Researcher: The surface this minibinder covers is rich in arginine and spans helices, strands and loops of a GntR family transcriptional regulator from Kitasatospora.

The target sequence is MAESPINPSAPEWPYEQVAALLAEEIRAGKWTAGSLFATERDLSVRFGVARKTVRAALESLRADGLIYTIPRRGTFVEEPPASKNG

The starting binder, of 93 residues, is DEDELYKFFKANIDDKEYAIIFNFIPNEIGFIMNLYDDGGPPTAIDKDIIVSDEEFDEIEKILIEDYGAVEISKEEFEDREDKFDAYVAKLKQ

In silico complex, binder last:
């Protein structure tokens, strides 16, 4: 039995929780910029969520500029934007 | 944008309608039988196969030419996926 970090009773939608956890991993350097990112299927199994939820999370990460996808090649981690503390 | 990441079909195979996703990241094809179209007992098939780029093209051609596949929208595929997921969730109760 896999333990899921996703809380369906939380105020955040499950896709938002998945996206936030993955964004934290990217910012923590778990995924090297330009390296291949996890697949939809792998993430669905890992988080114990429907693949539709993973698709929405990946879409959110792409919109935020944290990953990019090249069809038939894969999904890759973007260089994190230079950030300031303001 | 999404059209480059996914392609969705429906096709009749052995008198059952399937919703099919071509996922171009990382080259997977998923099959979900439509539980509501044939009126029979629920039979859920959720199978993903890993394919090469050449196999994508070959399988698309077979689906269209031999099984009469037609492209459907993301919304139609996801509606059927929701019904499949709900069915699976009830089996686990």

Modeller: Every structure and binding outcome here comes from computation, with none measured by experiment.

Researcher: One binder variant combines I to V at position 21, D to M at 57 and E to A at 78. Strand residue I21 grazes target R55. In the helices, D57 forms a salt bridge with target R72, while E78 bridges to target R55 and rests against K52. Is predicted affinity better?

Modeller: No, predicted affinity is poorer, so the start remains the running best. No reliable bound arrangement emerges. Removing acids that pair with arginines is a plausible cause, though no substitution is isolated.

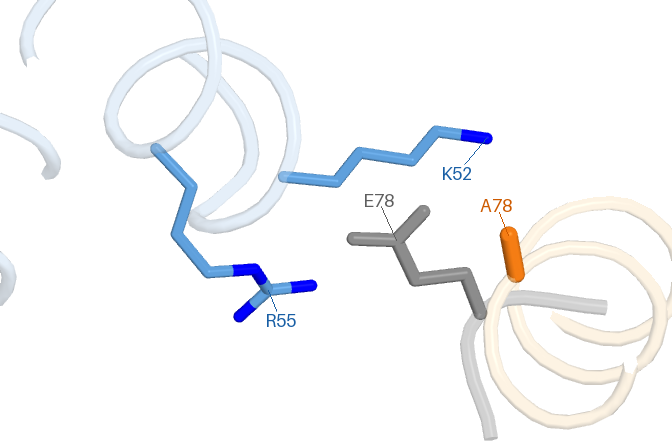
E to A at binder position 78, with the old side chain gray, the new one orange, and target K52 and R55 blue. Only one of the repeated predictions is pictured each time, with dashes for its possible hydrogen bonds; the text counts only contacts that most of the models share.

Researcher: Binder loop residue L5 lies against target T69. Does L to H at position 5 make the modelled binder stickier?

Modeller: No, it is predicted to be about equally sticky, and leucine stays. Histidine keeps that contact and hydrogen-bonds to target R62. Contacts shift elsewhere, including a lost backbone bond to target R72, so gains and losses may cancel.

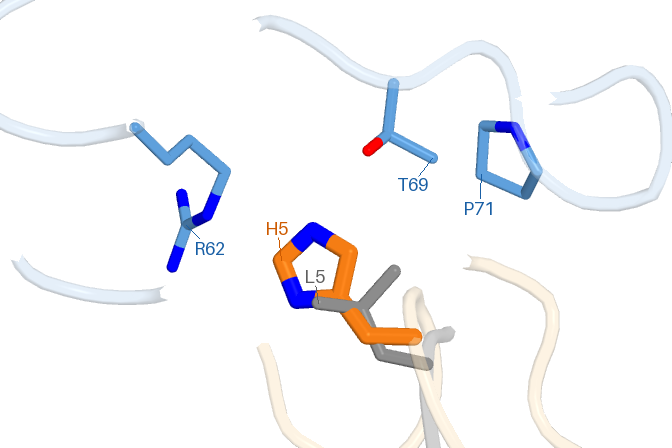
L to H at position 5, with target R62, T69 and P71.

Researcher: What is the net effect of P to D at position 26 with D to E at 85? The loop proline touches target T39, and the helical aspartate hardly reaches target A50.

Modeller: A predicted net gain in binding, making this the running best. Binder D26 keeps the threonine contact and hydrogen-bonds to the backbone of target E40, while binder E85 settles against target A50. Aspartate can accept a bond that proline's ring cannot, which may help outweigh salt bridges lost by binder D46 and D57.

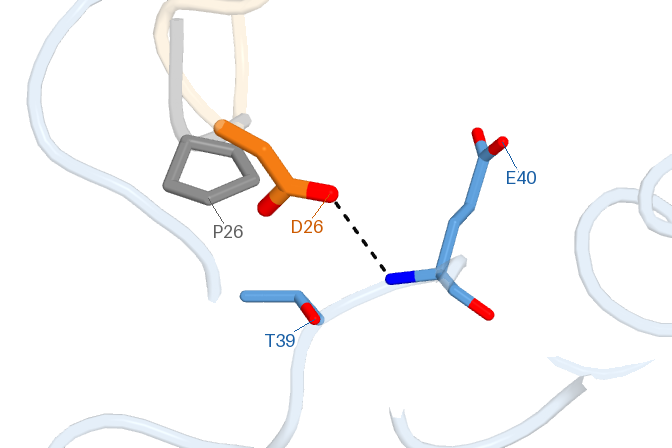
P to D at position 26, with target T39 and E40.

Researcher: Take N to I at position 23, D to E at 26 and E to Y at 85. Strand residue N23 skims target E40 and R51, and the others hold the contacts just described. Does affinity improve?

Modeller: No, computed affinity is far poorer, and the variant is dropped. Its placement is uncertain. A longer acid might spoil the backbone bond, but any of these substitutions could contribute.

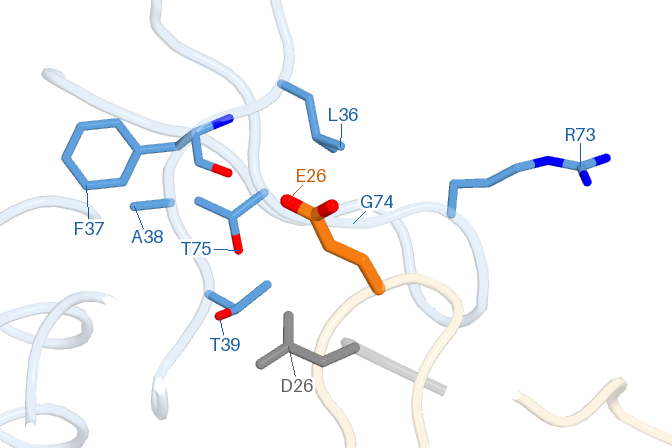
D to E at position 26, overlaid on the earlier pose, with target residues including A38, T39 and T75.

Researcher: Binder loop residue I25 touches target T69 and G74, and binder E85 touches target A50. Is the binder stickier with I to F at position 25 and E to D at 85?

Modeller: No, it is modelled as less sticky, so neither is kept. Phenylalanine touches the same partners, while aspartate scarcely reaches the alanine. The ring may add bulk without benefit, though its effect is not separated.

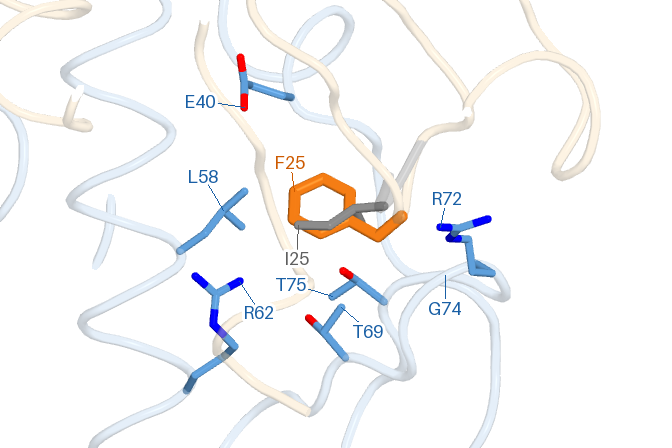
I to F at position 25, with target residues including T69, G74 and T75.

Researcher: What is the net effect of Y to P at position 6, F to I at 77 and E to F at 85? Strand residue Y6 hydrogen-bonds to target E40 and leans on target R55, which the binder's helical F77 brushes. Binder E85 meets target A50.

Modeller: A large predicted net loss, with no dependable pose, so the running best stands. Proline lacks a backbone NH and may disrupt the strand, but the other substitutions could share the blame.

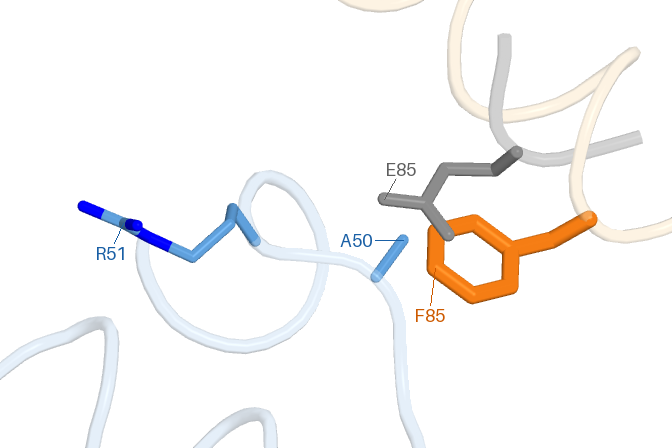
E to F at position 85, overlaid on the earlier pose, with target A50 and R51.

Researcher: Binder L5 now touches target T69 and P71. Does L to F at position 5 give better affinity?

Modeller: No, expected affinity is about equal, and leucine remains. The ring keeps both partners and reaches target R62, apparently to little advantage.

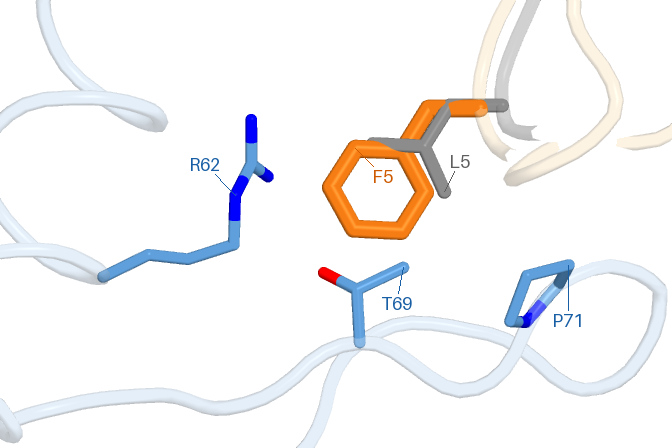
L to F at position 5, with target R62, T69 and P71.

Researcher: Does I to S at position 25, replacing the side chain against target T69 and G74, make the binder stickier?

Modeller: Yes, stickier in the prediction, and it becomes the running best. Serine hydrogen-bonds to target T75, and binder E2 and L5 gain contacts with target R62. A small hydroxyl side chain probably suits this polar strand better than hydrophobic bulk does.

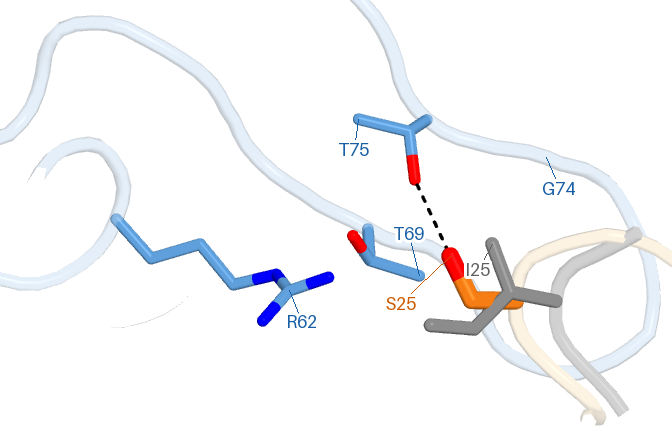
I to S at position 25, with target R62, T69, G74 and T75.

Researcher: Binder E85 now only skirts target A50 and R51. What is the net effect of E to D at position 85 alone?

Modeller: Essentially none on predicted binding, so glutamate stays. Aspartate just grazes target A50. This suggests that positions 26 and 25 mattered more in the earlier pairs that exchanged these acids.

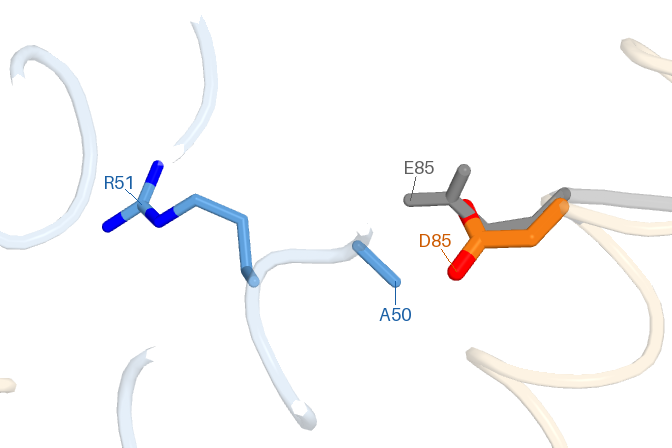
E to D at position 85, with target A50 and R51.

Researcher: Consider L to V at position 5, D to M at 53 and F to W at 77. The leucine touches target R62, T69 and P71, the helical aspartate has a salt bridge and a backbone hydrogen bond to target R72, and the phenylalanine brushes target R55. Better affinity?

Modeller: No, far poorer predicted affinity, and none is retained. Valine reaches only target T69, methionine touches the arginine without those bonds, and tryptophan remains marginal. Binder E78 also loses its bridge to target R55. Lost charge pairing and thinner packing probably both contribute.

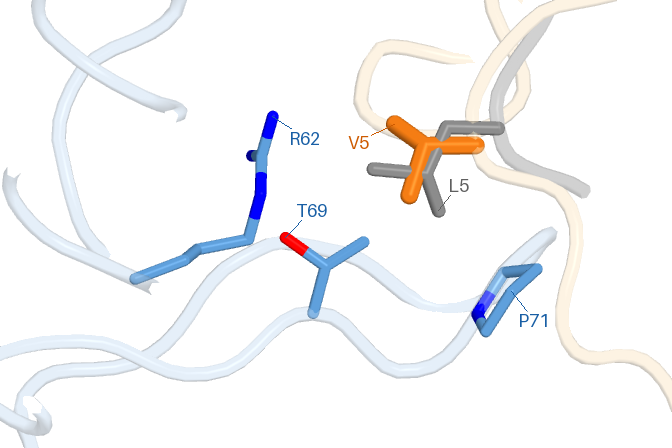
L to V at position 5, with target R62, T69 and P71.

Researcher: Is the binder stickier with D to N at position 26, F to Y at 56 and E to Q at 85? The aspartate touches target T39 and bonds to the backbone of target E40, despite their like charges. The helical phenylalanine grazes target R72, and the glutamate skirts target A50 and R51.

Modeller: No, it is computed to be less sticky and is set aside. Tyrosine rests on the arginine, but glutamine finds no lasting partner and asparagine loses the backbone bond. That bond may be worth more than relief from charge repulsion.

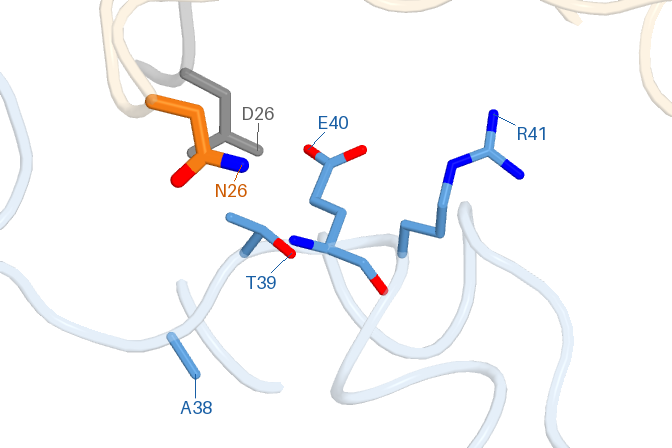
D to N at position 26, with target A38, T39, E40 and R41.

Researcher: Binder strand residue D48 forms salt bridges with target R41 and R51. What is the net effect of D to Y at position 48?

Modeller: A net gain in modelled binding, and it is carried forward. Tyrosine gives up the bridges and lies against target R51. Aromatic rings can pack well on arginine, and exposed salt bridges compete with water, which may explain the trade.

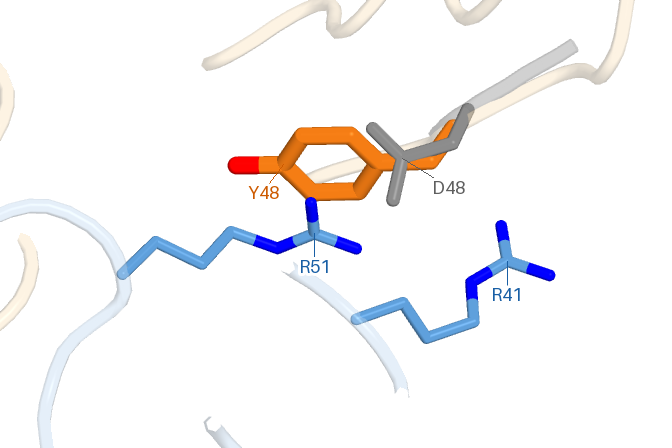
D to Y at position 48, with target R41 and R51.

Researcher: Next come D to S at position 1, F to Y at 24 and E to D at 85. The terminal aspartate has no stable partner, and the glutamate touches target A50. Binder loop residue F24 lies on target P71 and R72, bonding backbone to backbone with the latter. Is affinity better?

Modeller: Yes, predicted affinity is better, giving a new running best. Tyrosine preserves the loop contacts, serine stays free, and aspartate grazes the alanine. Binder D53 gains a backbone hydrogen bond to target R72, but the contacts do not reveal which substitution helps.

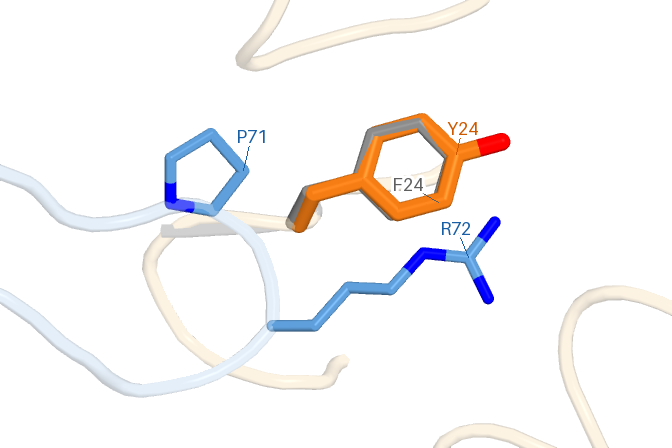
F to Y at position 24, with target P71 and R72.

Researcher: Do Y to W at position 24 and E to Y at 28 make it stickier? The tyrosine holds those loop contacts, while binder strand residue E28 bridges to target R51, close to the like charge of target E40.

Modeller: No, it is predicted to be far less sticky, and both are discarded. Tryptophan keeps the loop contacts, but the new tyrosine merely brushes target E40. Target R51 loses both that bridge and its packing with binder Y48, a likely source of the decline.

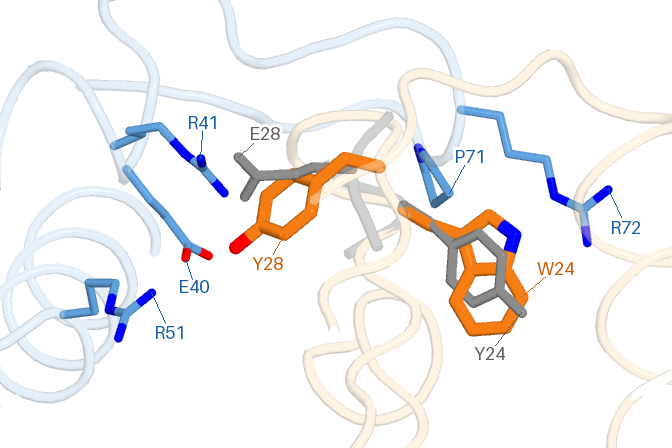
Y to W at position 24 and E to Y at 28, with target E40, R41, R51, P71 and R72.

Researcher: What is the net effect of S to F at position 25, N to K at 27 and Y to S at 48? The serine bonds to target T75, the strand asparagine touches target R72, and the tyrosine lies on target R51.

Modeller: A large net loss in computed binding, leaving the running best unchanged. Phenylalanine touches target T39, E40, L58 and T75 without the hydrogen bond, lysine meets target R73, and serine hardly reaches target R41. The added packing apparently cannot offset the lost interactions and a positive charge among arginines.

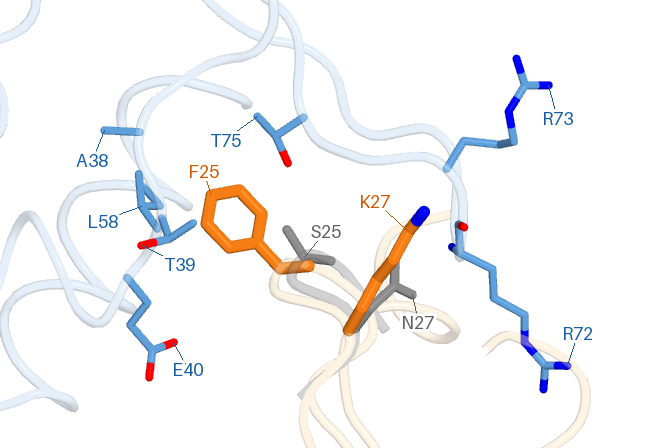
S to F at position 25 and N to K at 27, with target residues including T39, L58, R72, R73 and T75.

Researcher: Binder loop residue E4 only skims target P71. Does E to F at position 4 improve affinity?

Modeller: No, modelled affinity is about equal, so glutamate stays. The ring settles on the proline, but this contact may be too peripheral to matter.

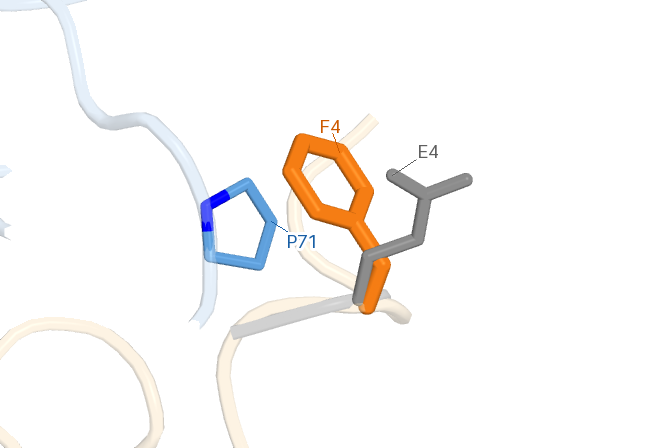
E to F at position 4, with target P71.

Researcher: The binder's helical D82 pairs with target K52. Does D to P at position 82 make it stickier?

Modeller: No, it is expected to be less sticky, and aspartate is kept. Proline loses the salt bridge and only brushes target A50. It may also distort the helix.

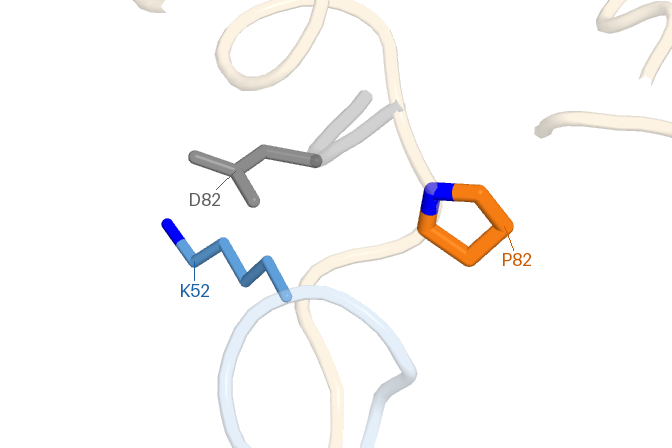
D to P at position 82, with target K52.

Researcher: What is the net effect of Y to W at position 48 with E to D at both 78 and 81? The tyrosine rests on target R51, and both helical glutamates bridge to target R55.

Modeller: A large predicted net loss, so none is adopted. Tryptophan still meets target R51 and binder D78 touches target K52, but neither aspartate bridges to target R55. The shorter acids probably cannot reach it.

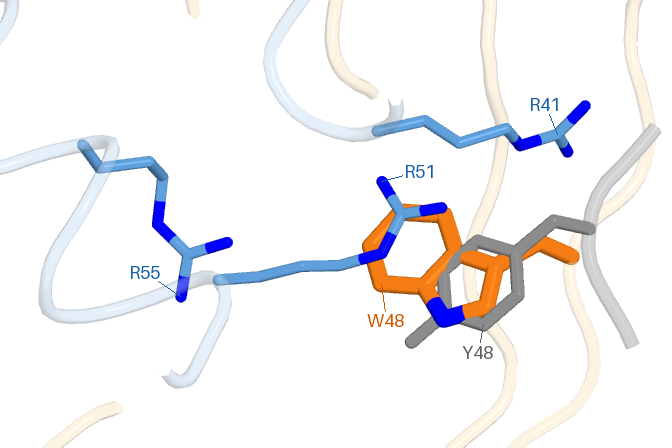
Y to W at position 48, with target R41, R51 and R55.

Researcher: Which design is best overall?

Modeller: The one carrying D to S at position 1, F to Y at 24, I to S at 25, P to D at 26 and D to Y at 48, with position 85 back at aspartate. Its predicted binding is far better than the start's, and its interface is confidently modelled.

Its sequence is SEDELYKFFKANIDDKEYAIIFNYSDNEIGFIMNLYDDGGPPTAIDKYIIVSDEEFDEIEKILIEDYGAVEISKEEFEDREDKFDAYVAKLKQ

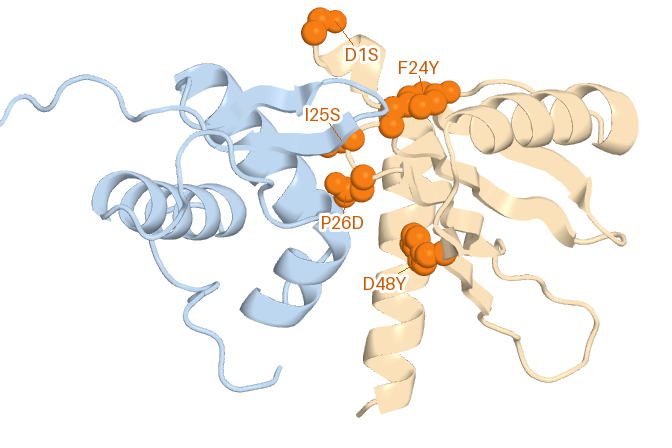
The whole final complex, with the target pale blue, the binder pale orange, and side chains that differ from the start as orange spheres.

Researcher: What does this target want from a binder?

Modeller: The predictions favor a binder loop with an aromatic at 24 against target P71 and R72, a small hydroxyl at 25 for target T75, and aspartate at 26 for the backbone of target E40. They favor tyrosine at 48 and glutamate at 28 beside target R51, acids at 53 and 57 near target R72, long glutamates at 78 and 81 for target R55, and aspartate at 82 for target K52. Leucine suffices at 5, and binder Y6 adds packing on target R55.

They disfavor removing or shortening those helical acids, bulk at 25, and proline in a contacting strand or helix. The preferences at 25, 48 and 82 have support from single substitutions, while most others are inferred from combined changes.